A loop phenylalanine, just ahead of a long run of acidic residues, marked the binding site on the target, a DUF3885 domain-containing protein from Bacillales. The binder was a helical minibinder of 85 residues. All structures and binding effects described here were predicted computationally; none was measured.

Target sequence: MSTNTLPSFLEKNFEGLTLSPALFYSWKYSIRFEISDPLISSHEKDCLNQAFHRSITLFQRVFEEGDEILFVTDVHTTNKDRFLQKRPLNVYLKYIKDKQRLYQLNHHCLPSVFQDEDEDDDQSLTHRFVLSCKKTELRYAQLLKAINYEDFAHPSTILKSNPQSGYDIYFINLSKKMILHLYDDRGCDVLASSKESIRFLYEEYNNWILDYDQEEIDFLFR

Starting binder sequence: MSERERKLQLLFKVLQILAKLLKKGEETKNLIKHYNDRVFRKFPELKDHPKYKEGVRLVEEGLDNIEKGVDVQKIVDDFKKVINQ

Folding the sequences together gives this model.
Amino acid sequence: MSTNTLPSFLEKNFEGLTLSPALFYSWKYSIRFEISDPLISSHEKDCLNQAFHRSITLFQRVFEEGDEILFVTDVHTTNKDRFLQKRPLNVYLKYIKDKQRLYQLNHHCLPSVFQDEDEDDDQSLTHRFVLSCKKTELRYAQLLKAINYEDFAHPSTILKSNPQSGYDIYFINLSKKMILHLYDDRGCDVLASSKESIRFLYEEYNNWILDYDQEEIDFLFR
Amino acid sequence: MSERERKLQLLFKVLQILAKLLKKGEETKNLIKHYNDRVFRKFPELKDHPKYKEGVRLVEEGLDNIEKGVDVQKIVDDFKKVINQ
């Protein structure tokens, strides 16, 4: 029996936080990191390489080899888009090393975060896929690079078979009670269930905090 | 699709979320902040986009009307026109 532990985890450790975009604004023990600094170089490749470096580094600091990870993919689409008939598991097939693991994939439909209640928008929906895995089972460096390409027309994009759909990918550390959301090549939100369990990121990667956020985040850790 | 065009599409989704402020509260404000940050940090000139400016104006008028107990259905209808242009 495949059990979806995500709702109980969020209730127990994050006061029932809804897993959706804007986690930095929605949770008290959170840091938003600048994944690329536009002032580092005028060359686009250098900025993208910085984004690869910072996102992979943050993932490595949040997730250790023995940790239990939830690999969550939200695909934002419509009833008219036949997403489920167009290789809906491509992100898991590409980035999970052991294909037998995919038999434990949990799938659930949710109302779309973008859905209005007007007459033409009731067909918007989100497909949520949840897979429990270990760090060694996940090609996380390649996956994080693919997320960084999200705003670019690039063959490594996550939804290459469904380019009209949007997505959000969340990594949940069940063992350390942390959440990481890399949402483009410029931003990544990291959350923890307590201030003290995320303080090391504040101290070690302080220069990756947006200038705009710095005063607010410094106040949190005073 | 170019990066700028992708961010422009994201801005139009912000307009859809703005309509929710007339009906639903604080959770919607966080989504608006998040997507505004993702668009305007890279392409600040999109704050001057005509559809965005009209959408914001309509939301501000609608929120003022709600505070005064005035019906907002006309503003919601006007907002739908802005999105559907």
């Amino acid at each position: 029996m495949s059990t979806n532990t995500l709702p109980s985890f969020l209730e127990k450790n994050f006061e029932g936080l809804t897993l959706s975009p804007a986690l930095f604004y929605s949770w008290k023990y959170s840091i938003r990191f600048e994944i690329s600094d536009p002032l580092i170089s005028s060359h686009e490749k250098d900025c993208l390489n910085q984004a690869f470096h910072r996102s992979i580094t943050l993932f490595q600091r949040v997730f250790e080899e023995g940790d239990e990870i939830l690999f969550v993919t939200d695909v934002h689409t419509t009833n008219k888009d036949r997403f489920l008939q167009k290789r809906p598991l491509n992100v898991y097939l590409k980035y999970i090393k052991d294909k037998q693991r995919l038999y434990q994939l949990n799938h659930h439909c949710l109302p779309s975060v973008f859905q209005d209640e007007d007459e033409d928008d009731d067909q918007s929906l989100t497909h949520r896929f949840v897979l429990s895995c270990k760090k060694t089972e996940l090609r996380y460096a390649q996956l994080l690079k693919a997320i960084n390409y999200e705003d670019f027309a690039h063959p490594s994009t996550i939804l290459k078979s469904n380019p009209q759909s949007g997505y959000d990918i969340y990594f949940i550390n069940l063992s350390k009670k942390m959440i990481l959301h890399l949402y483009d090549d410029r931003g990544c939100d990291v959350l923890a269930s307590s201030k003290e369990s995320i303080r090391f990121l504040y101290e070690e990667y302080n220069n990756w905090i947006l200038d705009y956020d710095q005063e607010e985040i410094d106040f949190l850790f005073r | 699709m170019s990066e700028r065009e992708r961010k422009l599409q994201l801005l139009f989704k912000v307009l859809q979320i703005l309509a929710k402020l007339l009906k639903k509260g604080e959770e919607t404000k966080n989504l608006i902040k998040h997507y505004n940050d993702r668009v305007f940090r890279k392409f600040p000139e999109l704050k001057d986009h005509p559809k965005y400016k009209e959408g914001v104006r309509l939301v501000e008028e609608g929120l003022d009307n709600i505070e005064k107990g005035v019906d907002v259905q006309k503003i919601v209808d006007d907002f739908k026109k802005v999105i559907n242009q």

Each candidate was compared with the parent sequence, the best binder up to that point. The first, His34→Trp, scored far above the starting design and became the parent. On the binder's second helix, His34 had rested against target Pro21, Ala22 and Tyr183. Tryptophan kept these partners and reached target Tyr25, suggesting that its larger ring filled this mostly nonpolar patch better. The binder also shifted, bringing its Arg6 and Lys7 into salt bridges with target Glu44.

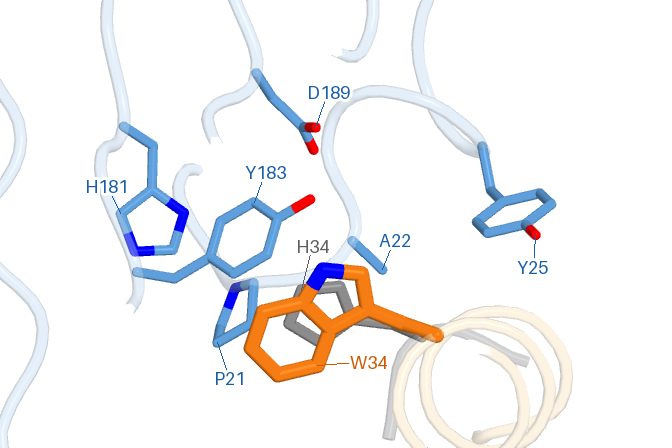
His34→Trp, with the old side chain in gray, the new in orange, and target residues including Pro21, Ala22, Tyr25 and Tyr183 in blue. Each close-up shows one of several predicted models, with close polar atoms joined by dashes; only those that persist from model to model count as bonds in the text.

Trp34→Ile gave a large predicted loss. The binder could no longer be placed reliably, so its new contacts were unknown. A short, branched side chain probably could not cover the patch as a flat ring did, despite being hydrophobic.

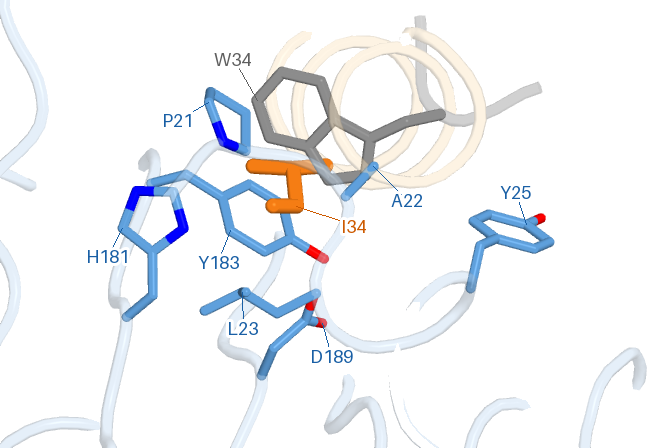
Trp34→Ile, overlaid on the parent pose, near target Pro21, Tyr25 and Tyr183.

Arg38→Ile ranked worse than the parent sequence. One turn further along the second helix, Arg38 had formed a salt bridge with target Asp184, which isoleucine only grazed. Leaving that carboxylate without its positive partner was a likely cost.

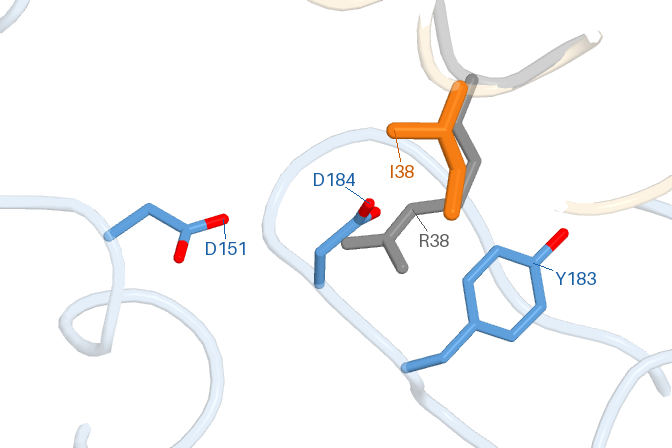
Arg38→Ile beside target Asp151, Tyr183 and Asp184.

The Glu3→Asp candidate scored far below the parent. Near the start of the first helix, Glu3 had lain against target Glu44 despite their shared negative charge. Aspartate kept that charge on a shorter side chain, but no dependable binding mode emerged, and the old contacts did not explain so large an effect.

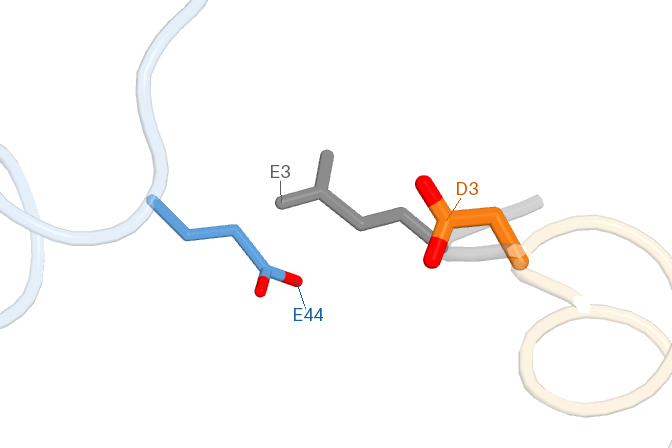
Glu3→Asp, overlaid on the parent pose, beside target Glu44.

With Lys23→Asn, the design was expected to be a much weaker binder. Lys23, on the first helix, had formed salt bridges with Asp116 and Asp118 in the target's acidic loop. The shorter, neutral asparagine made no lasting contact, consistent with a need for positive charge and reach here. The distant bridge from binder Arg6 to target Glu44 also disappeared.

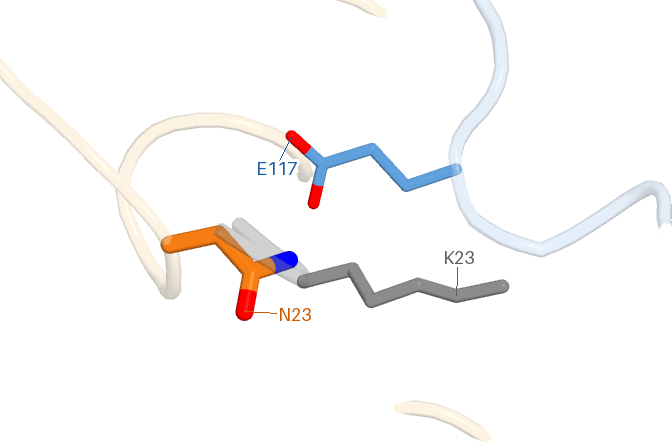
Lys23→Asn near target Glu117, with the parent overlaid on the new pose.

Glu3→Lys + Arg6→Lys + Trp34→His ranked far worse. Lys3 turned the like-charge pairing with target Glu44 into a salt bridge, but the binder shifted and its positions 6 and 7 lost their own bridges to that residue. Lys6 merely leaned on target Asp151, and His34 lacked tryptophan's contact with target Pro21. The loss could not be assigned to any one substitution.

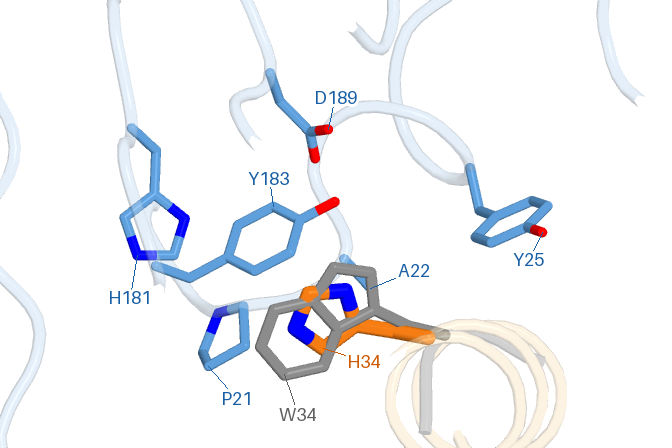
Trp34→His among target Pro21, Ala22, Tyr25 and Tyr183.

Leu31→Phe + Arg41→Tyr + Pro44→Ala produced a large predicted loss. In the parent, Leu31 had nestled against target Pro21 and Val113, Arg41 had touched target Arg186 and Leu210, and Pro44, in the loop after the second helix, had met target Pro38. The new complex was too uncertain to show which change mattered.

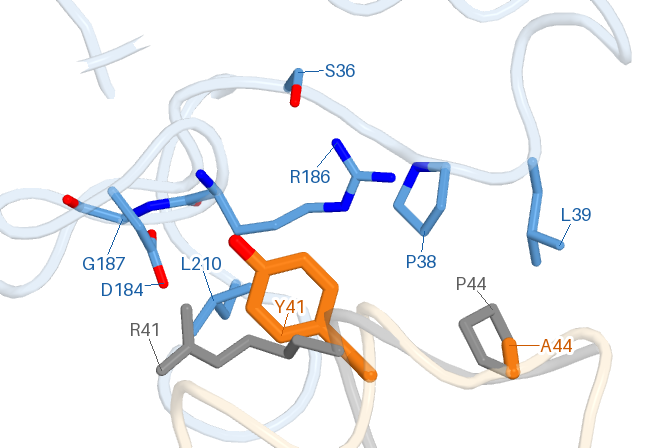
Arg41→Tyr + Pro44→Ala, overlaid on the parent pose, near target Pro38, Arg186 and Leu210.

Leu10→Tyr scored about level with the parent and was not kept. Both side chains lay against target Asp151 from the first helix, so the position appeared to have room for a ring without clearly benefiting from it.

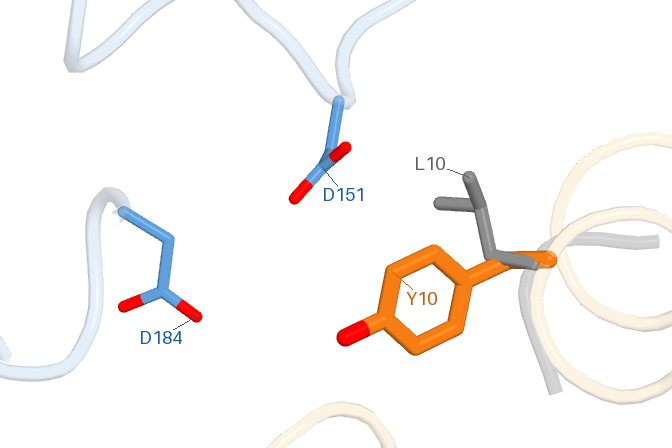
Leu10→Tyr beside target Asp151 and Asp184.

Arg6→Tyr left the ranking essentially unchanged and was not carried forward. Arginine had formed a salt bridge with target Glu44, hydrogen-bonded to the target backbone at Asp151 and touched target Phe152. Tyrosine lay against target Phe152 and Ala153, and this nonpolar contact may have offset the lost polar ones.

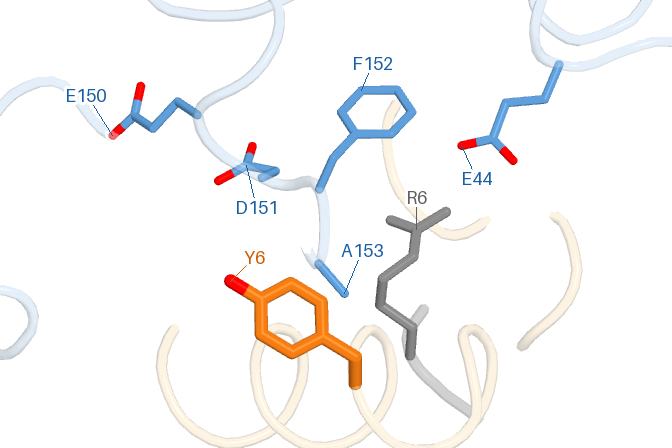
Arg6→Tyr with target Glu44, Asp151, Phe152 and Ala153.

Arg38→Lys scored far below the parent sequence. Lysine preserved the salt bridge to target Asp184, although binder Arg6 and Lys7 lost theirs to target Glu44. Charge alone thus seemed insufficient, and arginine's broad guanidinium group may have set a better geometry. The local contacts did not explain why lysine fared worse than isoleucine.

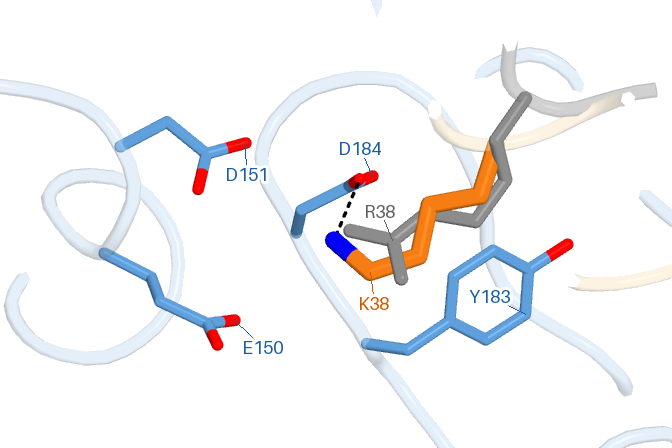
Arg38→Lys near target Asp151, Tyr183 and Asp184.

The Arg38→Phe candidate was expected to be a far weaker binder. No reliable arrangement of the complex was found. An uncharged ring could not replace the salt bridge to target Asp184, and together the substitutions here pointed to a preference for arginine itself.

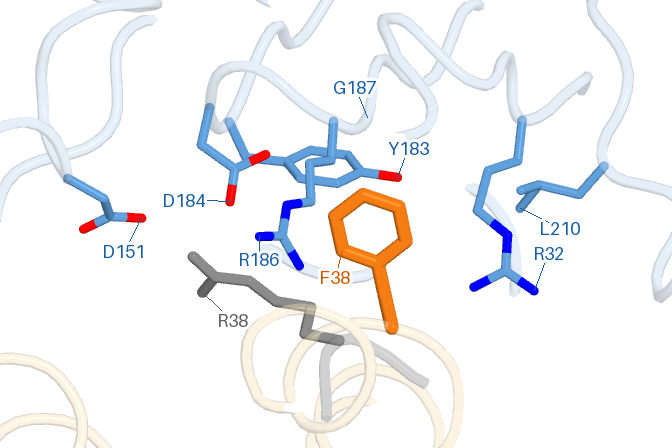
Arg38→Phe near target Asp151, Tyr183, Asp184 and Arg186.

A large predicted loss followed Arg41→Gln. Late in the second helix, Arg41 had rested on target Leu210 and hydrogen-bonded through its backbone to target Arg186, while sitting close to the like charge of target Arg32. Glutamine removed that charge, yet the binder's placement became uncertain. Arginine's length, or its charge on a broadly acidic target, may have outweighed the local repulsion.

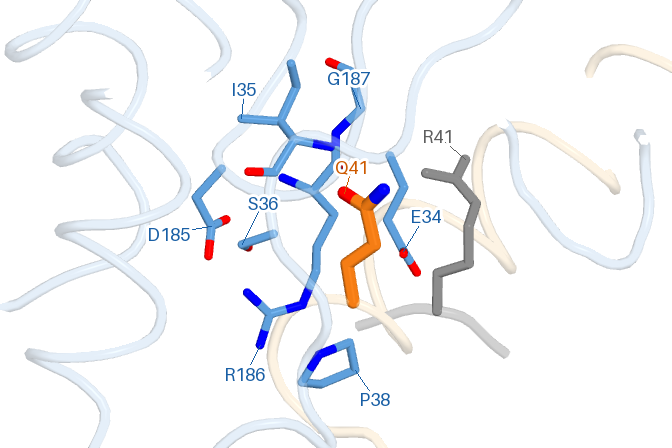
Arg41→Gln, overlaid on the parent pose, near target Glu34, Asp185 and Arg186.

Ile17→Lys ranked better and joined Trp34 in the parent sequence. This first-helix position lay against target Phe114 both before and after, and binder Asp37 gained contact with target Tyr25. Lysine can lay its methylene groups along a ring, and its charge may have suited the aromatic face and the adjoining acidic loop, although it formed no salt bridge.

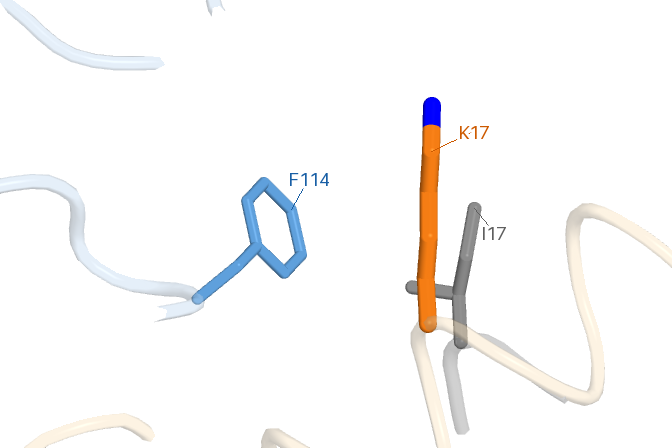
Ile17→Lys beside target Phe114.

Glu3→Asp + Arg6→Tyr + Lys24→Ala scored far below the new parent. Asp3 no longer held against target Glu44, Tyr6 only brushed target Asp151, and Ala24 gave up lysine's contacts with target Val113 and the Gln115 backbone. The binder moved, and its Lys23 lost the bridges to the acidic loop. Glu3→Asp, already costly alone, was a plausible contributor.

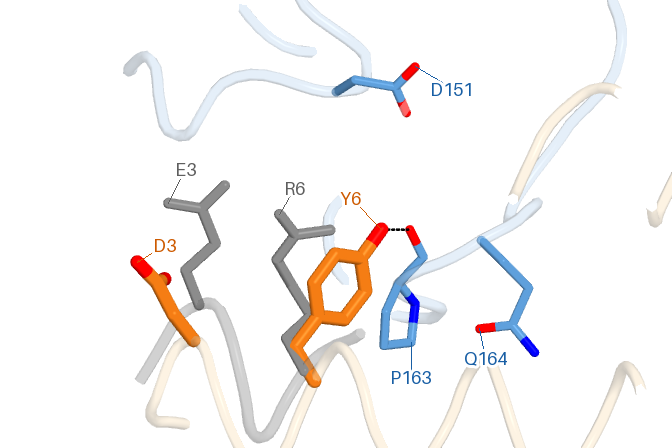
Glu3→Asp + Arg6→Tyr near target Asp151, Pro163 and Gln164, with the parent overlaid on the new pose.

For Lys17→Met + Lys23→Arg + Asp37→Val, the predicted loss was large. Methionine removed the charge beside target Phe114, and arginine reshaped the partner of target Asp116 and Asp118. Valine could supply neither Asp37's hydrogen bond to target Tyr25 nor its salt bridge to target Arg32. No trustworthy structure resulted, and these effects could not be separated.

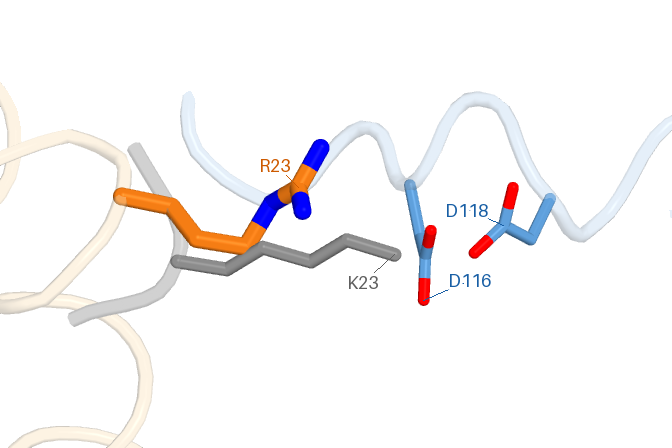
Lys23→Arg, overlaid on the parent pose, beside target Asp116 and Asp118.

Trp34→His, on its own, ranked far worse. Histidine still touched target Ala22, Tyr25 and Tyr183 but lost Pro21, and the binder shifted. This reversal supported the inference that a small, polar ring suited the patch poorly.

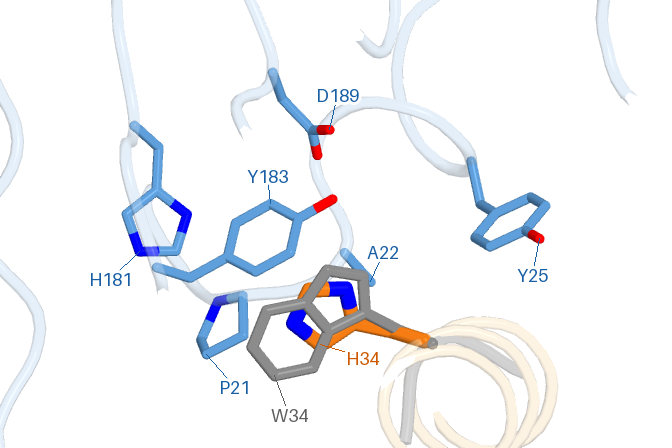
Trp34→His with target Pro21, Ala22, Tyr25 and Tyr183.

Leu10→Phe + Trp34→Phe + Phe40→Lys brought a predicted gain and was kept. Phe10 lay against target Asp151, as leucine had. Phe34 gave up target Tyr25 but retained Pro21, Ala22 and Tyr183, suggesting that a hydrophobic ring mattered more than tryptophan's full size. Binder position 40 had no persistent target contact in either form. The contacts did not clearly explain the gain, and no single substitution could be credited.

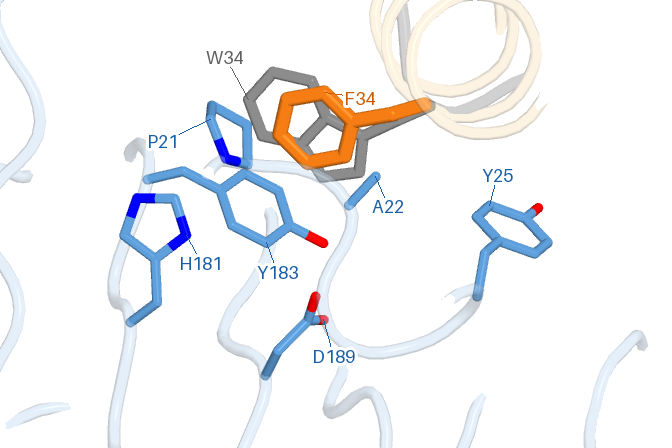
Trp34→Phe among target Pro21, Ala22, Tyr25 and Tyr183.

This candidate was the best overall and ranked far better than the starting design, from which it differed by Leu10→Phe + Ile17→Lys + His34→Phe + Phe40→Lys. Its interface was predicted with confidence.

Final binder sequence: MSERERKLQFLFKVLQKLAKLLKKGEETKNLIKFYNDRVKRKFPELKDHPKYKEGVRLVEEGLDNIEKGVDVQKIVDDFKKVINQ

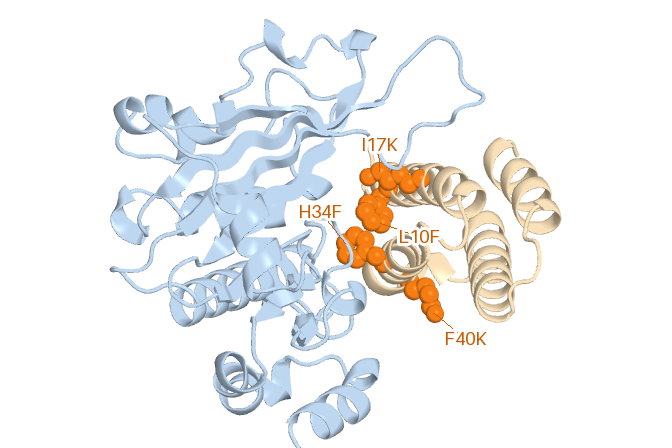
The final complex, with the target in pale blue, the binder in pale orange and side chains that differ from the start as orange spheres.

Overall, the predictions favored a binder with a hydrophobic aromatic anchor surrounded by long, positively charged side chains. The anchor was position 34, where tryptophan, or phenylalanine in the final combination, covered target Pro21, Ala22 and Tyr183. Arginine was preferred at position 38, facing target Asp184, and at 41, against target Arg186 and Leu210. Lysine was favored at 17, on target Phe114, and at 23, beside target Asp116 and Asp118. Binder Leu31 and Asp37 also sat in the interface but were never varied alone, while positions 6 and 10 tolerated tyrosine.

The predictions argued against histidine or isoleucine at binder position 34 and against the neutral replacements tried at 23, 38 and 41. They also disfavored the conservative-looking Arg38→Lys and Glu3→Asp, suggesting that side-chain length and shape needed to be preserved there along with charge.